How do you grip a protein surface where greasy side chains, hydroxyls and charges sit side by side, spread over strands and loops? Covering the greasy ones can pay, but any polar group covered along the way loses water and needs a new partner. That is the problem posed by our target, a DUF4178 domain-containing protein from Bacillota. Every structure and outcome I describe is computed, and none comes from an experiment.

Here is the target: MLKTMECRDKKPMKVEFDVYTPINIEFGNWDISEDKTVYWRTGDFKKSLIEIGFAQKTGEIRSITLTLCENVYKSKEWNIENIEPIKGVPVLSIDRQQNETYIDEKGILNVYITDKTVYIQFSALEIESLIENNHVLFCLDCDDNICGVIINDVGDNEINILEQALK

And here is the starting minibinder, 86 residues long: MSDKFKKFEDSKEQQEFIEALEEFMEILIELAPGGSPHEQYEIIKVLREVFEALIKKFGIDDEEIEEILKRFFKKIFAKSSDKDKQ

A model of the two together, with the target as the first chain:
């Protein structure tokens, strides 16, 4: 689980869609030499897998990489209408005893695609709050764990690439 | 006409090439410096472009090349998740 401790200032980001690595998002001044990256991974690890990288010492988000997903839907299955987002990026709570590069937690993984929006769901819990960094929204549950990611303003070409990648 | 005769006349040779390419890809992933898919993303991007070009020279059409490479990457991602290097 990815518990958010605080929200810090917005960071530059790069969102890429690709047939072979379906979604890759990189945040800010990620530098491997500064602080080790820990990767939290969820899905079934055979047909679905998403990886979220964060700084080991600070808890700052560095990357989101969707590599596998079997459950892909063309319907809007999220409700954020009454949620005012907080602008920034989440900073995660750190386990001081965590020395592993990977934290693997089996879970659900679903992707929902509309004509301009992609929703990546990795928890069955409802979205209770949002942290917004430009056109990427971090979805938080009632315990402030990140439960999904919404990507807005996705172009037609990128939607086609994503659908081709996950087909 | 010549394109049709170039394509899939020796399925054994094609299969052996695809298997060798898969093994080479697994070796490259294992030999790469430790790190996340993010750190290796640019290397993987170059390798897929090279492999696409090589497979295309055997007369395999673009749709089949895409399916072959998607299968390769999906297999490698699943293996990396199950058997991470220490």

The binder docks mainly through its second and third helices. It is our first lead, and each candidate is made from the current lead and compared with it.

We begin with K to Q at position 85, and the predicted effect on binding is essentially none. The binder's K85, at the end of helix 3, has no lasting contact with the target, so there may be little to lose. The glutamine variant cannot be placed reliably, and we keep the lysine.

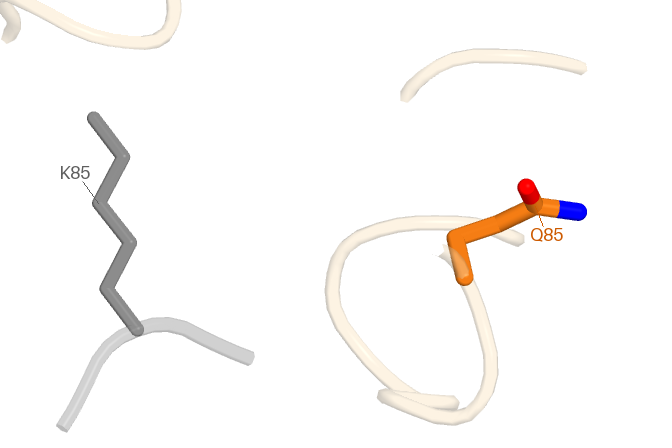
K to Q at position 85, overlaid on the earlier pose, with the old side chain gray and the new orange; target residues, elsewhere blue, are too distant to appear. The close-ups each come from a single predicted structure, whose polar contacts are dashed; the text follows the consensus of the predictions, so the two can differ.

Relative to the current lead, E to W at position 52 is predicted to bind about the same. This helix 2 glutamate hydrogen-bonds to the target's Y20, which tryptophan only grazes. Meanwhile the binder's Y41 gains contact with the target's E16. Loss and gain may cancel, and glutamate stays.

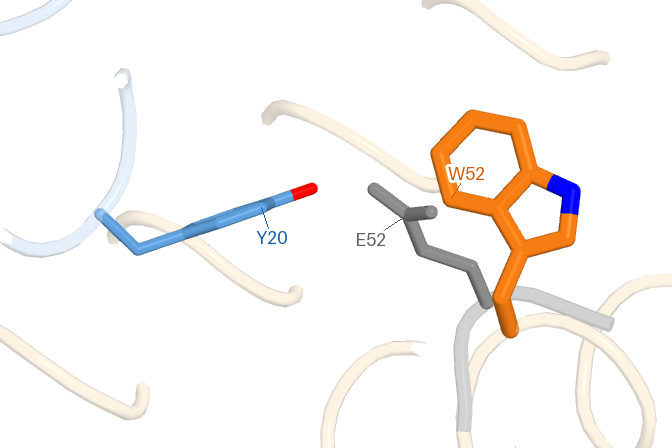
E to W at position 52, beside the target's Y20.

The binder with K to F at position 70 is a weaker predicted hit than the current lead. From helix 3, lysine lies against the target's V19, Y20 and A165 and hydrogen-bonds to the backbone of its Q164. The variant's docking is uncertain, but phenylalanine has no side-chain donor for that bond, which may be part of the cost.

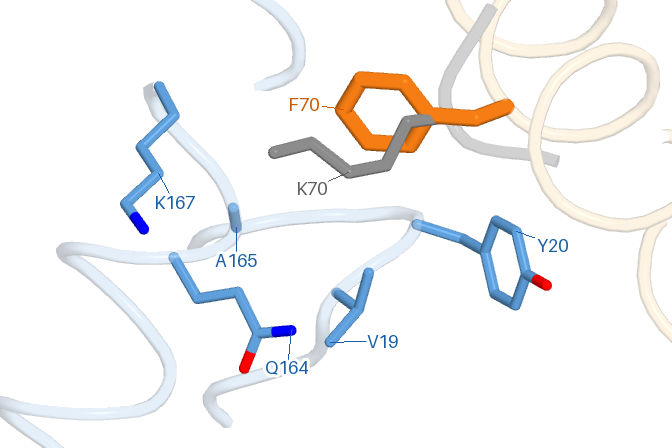
K to F at position 70, with the target's V19, Y20, Q164, A165 and K167.

With R to L at position 48, modelled recognition of the target is poorer. The arginine, on helix 2, forms a salt bridge with the target's D18 and leans on its Y20. No dependable arrangement emerges for leucine. Being shorter and uncharged, it presumably leaves that aspartate without its partner.

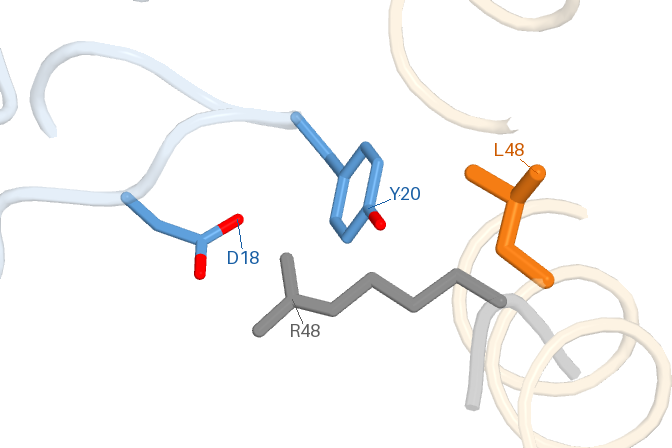
R to L at position 48, near the target's D18 and Y20.

Now take F to L at position 77: predicted binding goes down. This helix 3 ring rests on T67 and L68 in a target strand. Leucine is hydrophobic too, so I infer that ring size or shape matters, though the variant's placement is too uncertain to show how.

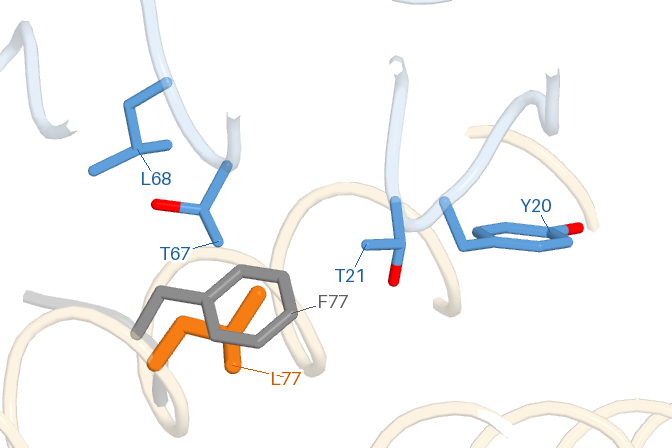
F to L at position 77, with the target's Y20, T21, T67 and L68.

Compared with the current lead, D to G at position 84 is expected to bind about equally well. Near the end of helix 3, aspartate makes a salt bridge to the target's R41 and touches its Y102. Glycine gives up both, while the backbone of the binder's G35 gains a hydrogen bond to that same tyrosine. Perhaps that compensates, or perhaps the salt bridge is worth little. The mutation is not kept.

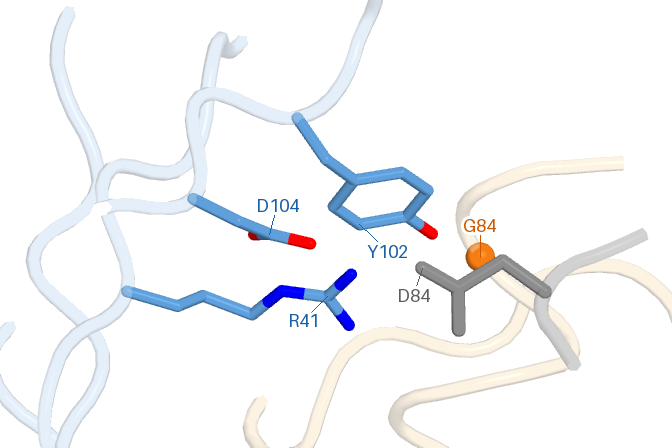
D to G at position 84, with the target's R41, Y102 and D104.

The candidate with F to Y at position 73 is computed to be a weaker hit. The phenylalanine, in helix 3, sits against the target's Y20. Tyrosine adds only a hydroxyl, which might lack room or a partner there. Without a trustworthy structure for the variant, that remains a guess.

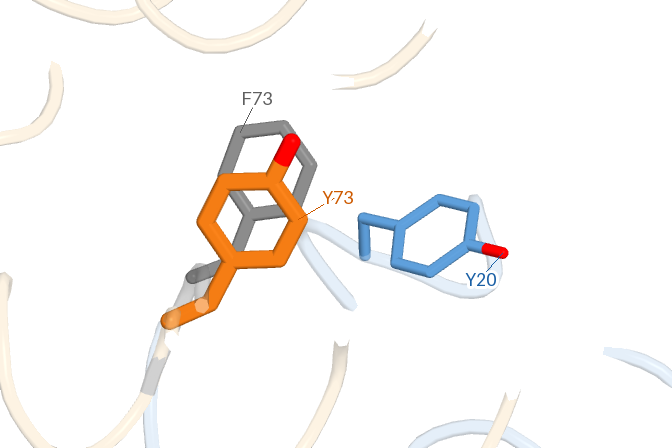
F to Y at position 73, next to the target's Y20.

In the variant with K to I at position 74, predicted recognition is poorer. This helix 3 lysine contacts the target's L68, so a hydrophobic replacement might sound attractive. But lysine offers a long, flexible carbon chain, and branched isoleucine may not reach as well. The modelling leaves its position unresolved, and the starting design still leads.

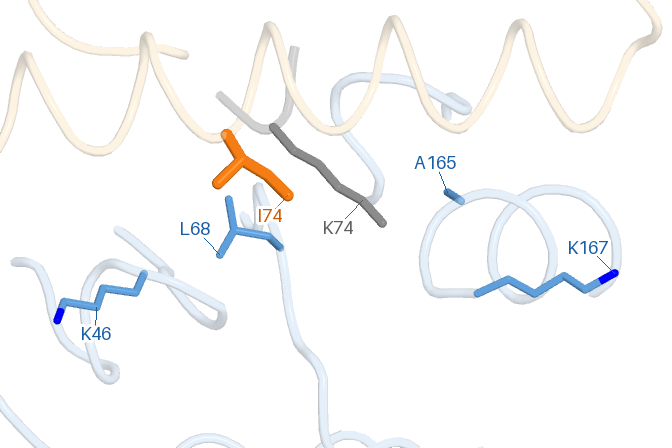
K to I at position 74, with the target's K46, L68, A165 and K167.

Next come two mutations together, P to L at position 37 and H to M at position 38, and predicted binding moves upward. Both sit at the start of helix 2. Proline touches only the target's E51, whereas leucine also reaches its L49, T65 and T67. Histidine lies against the target's E26 and W30, and methionine keeps the tryptophan contact.

Both new residues also hydrogen-bond through their backbones to the target's E51. The first turn of a helix has free amide NH groups that suit a carboxylate, and proline has no such NH. Broader packing and these bonds plausibly explain the gain, but we cannot credit either mutation alone. The pair goes into the current lead.

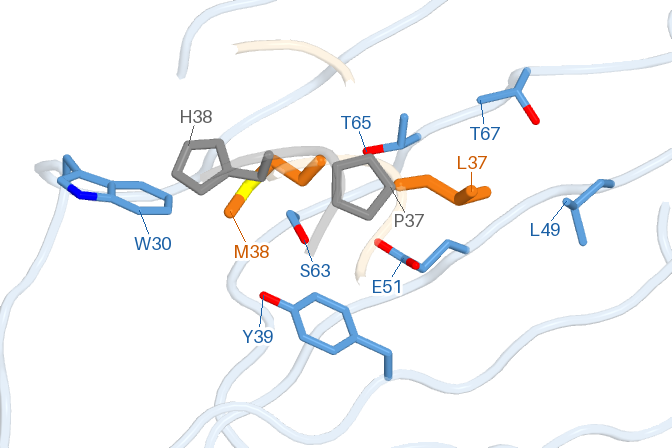
P to L at position 37 and H to M at position 38, with target residues including W30, L49, E51, T65 and T67.

Relative to that new lead, E to T at position 66 is predicted to bind better. On helix 3, glutamate touches the target's V19, Y20 and Q164, hydrogen-bonding to the glutamine. Threonine retains only the first two contacts. Elsewhere, the binder's K70 and S81 gain hydrogen bonds to the target's backbone at K167 and F45, respectively. The smaller, neutral side chain may let the helix settle differently. We carry it forward.

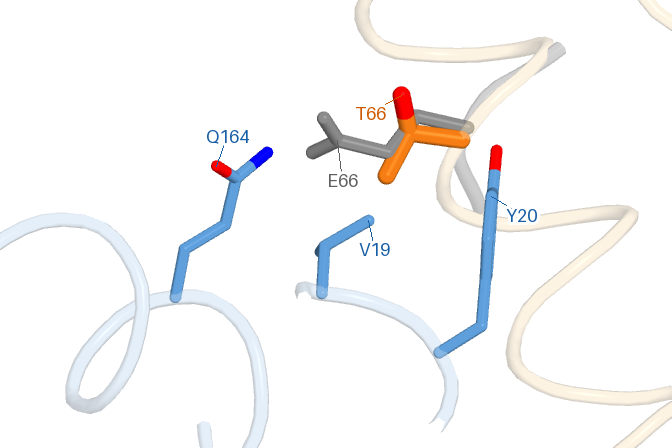
E to T at position 66, with the target's V19, Y20 and Q164.

A binder with both F to Y at position 77 and D to G at position 84 is predicted to be a comparable hit to the current lead. Tyrosine preserves the ring's contacts with the target's T21, T67 and L68 and adds a hydrogen bond to T21. Glycine again lets go of the target's R41 and Y102. These effects may offset each other, and the lead is unchanged.

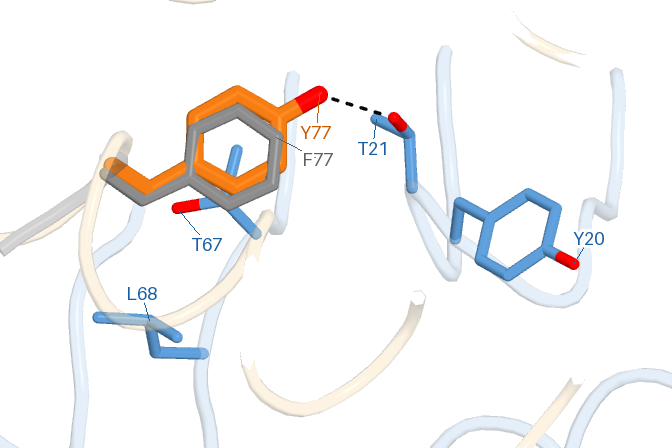
F to Y at position 77, among the target's Y20, T21, T67 and L68.

With K to S at position 45, computed recognition of the target is poorer. This helix 2 lysine merely brushes the target's E16, and serine makes no persistent contact. So little changes that the contacts do not explain the result. Longer-range charge attraction, or serine's lower preference for helices, could be involved.

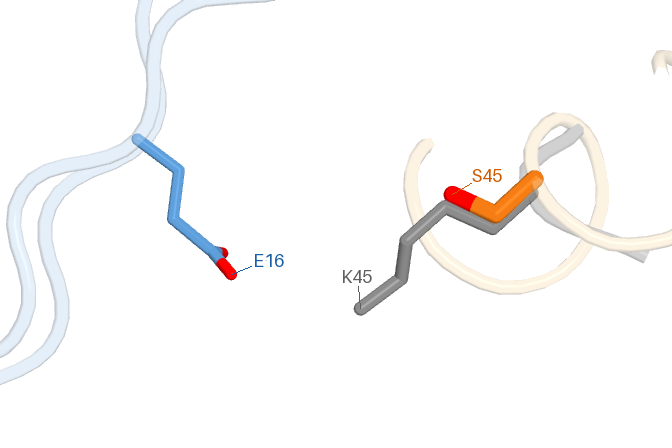
K to S at position 45, near the target's E16.

Consider L to E at position 37 together with F to W at position 73: predicted binding falls steeply. In the lead, the leucine covers the target's L49, E51, T65 and T67, and the phenylalanine meets its Y20. The variant has no reliable docked structure. Glutamate would bring negative charge beside the target's E51, and tryptophan may be too bulky, but we cannot divide the blame.

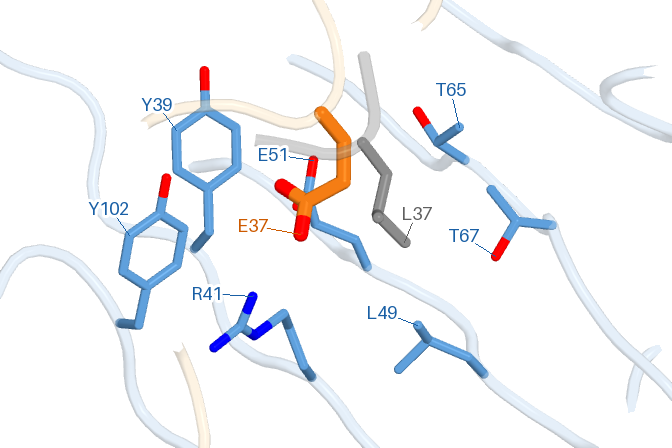
L to E at position 37, overlaid on the earlier pose, with target residues including L49, E51, T65 and T67.

Against the current lead, I to Q at position 44 is expected to bind better. Isoleucine, in helix 2, only skims the target's Y20 and T21. Glutamine settles against that tyrosine and hydrogen-bonds to the target's D18 and T21. Its amide can both donate and accept, which seems to suit this polar patch. We keep it, although the binder's T66 loses contact with the target's V19 and its S81 loses the backbone bond to the target's F45. The binder's K85, meanwhile, picks up the target's D104.

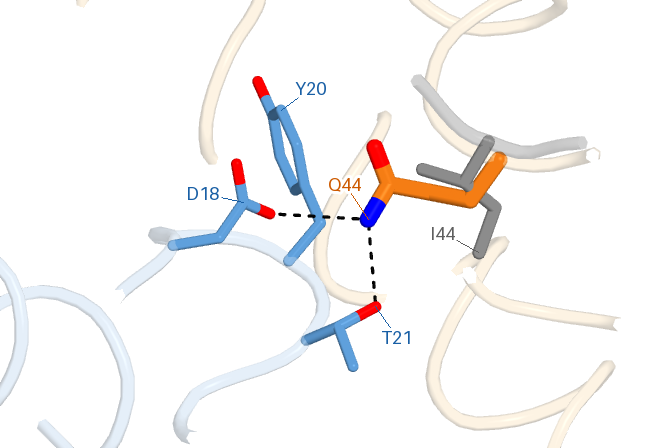
I to Q at position 44, with the target's D18, Y20 and T21.

The candidate with K to R at position 70 is a weaker hit in the predictions. Lysine here contacts the target's Y20 and A165 and bonds to its backbone at Q164 and K167. Arginine keeps Y20 and the K167 bond but loses the other two, and lies against the target's K167, bringing positive charges together. The binder's K85 also leaves the target's D104. Since phenylalanine fares worse too, lysine's particular shape and bonding tip seem to matter, and it stays.

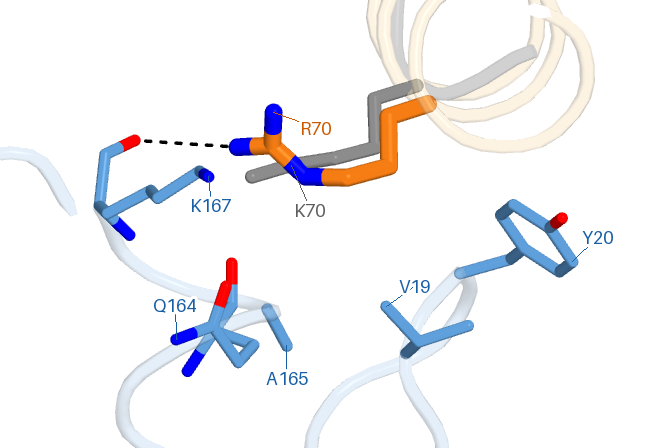
K to R at position 70, with the target's V19, Y20, Q164, A165 and K167.

With F to Y at position 77 on its own, modelled recognition is better. The ring still rests on the target's T67 and L68, and the new hydroxyl bonds to its T21, which plausibly outweighs the lost contact between the binder's K85 and the target's D104. Why does this differ from the earlier pairing? The binder now retains D84 and also carries Q44, so either could matter. Tyrosine joins the lead.

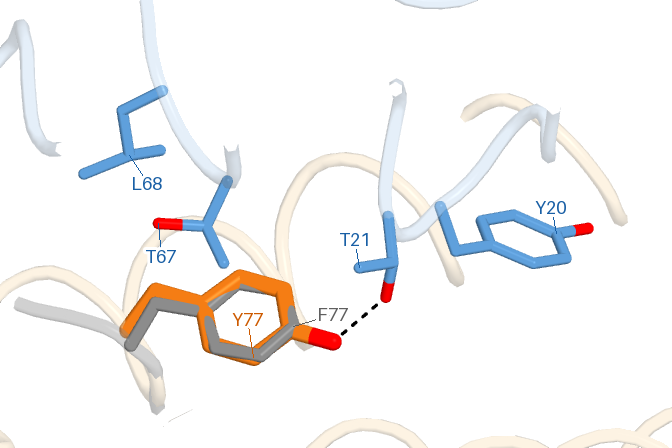
F to Y at position 77, beside the target's Y20, T21, T67 and L68.

That candidate is the best overall, with a confidently modelled interface and far better predicted binding than the start. It carries P to L at position 37, H to M at 38, I to Q at 44, E to T at 66 and F to Y at 77.

Its sequence is: MSDKFKKFEDSKEQQEFIEALEEFMEILIELAPGGSLMEQYEIQKVLREVFEALIKKFGIDDEEITEILKRFFKKIYAKSSDKDKQ

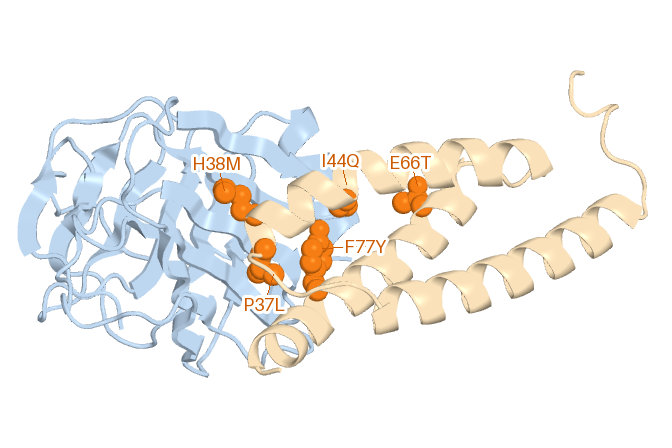
The whole final complex, with the target pale blue, the binder pale orange and the side chains that differ from the start as orange spheres.

So what does this target want? The predictions favor surrounding its Y20 with close packing while satisfying the polar groups nearby. On the binder, that means phenylalanine at 73, arginine at 48 and glutamine at 44 facing the target's D18, a compact threonine at 66, and lysine at 70 reaching the target's backbone. Across the strands, they favor lysine at 74, an aromatic ring at 77, preferably one that bonds to the target's T21, and the pair of leucine and methionine at 37 and 38, whose backbones meet the target's E51.

Binder positions 52, 84 and 85 tolerate the single mutations tried. The predictions argue against enlarging the ring at 73, removing it at 77, or trading away the positive side chains at 45, 48, 70 and 74, and at 70 even arginine falls short. Most of all, they disfavor an acid at 37 combined with tryptophan at 73.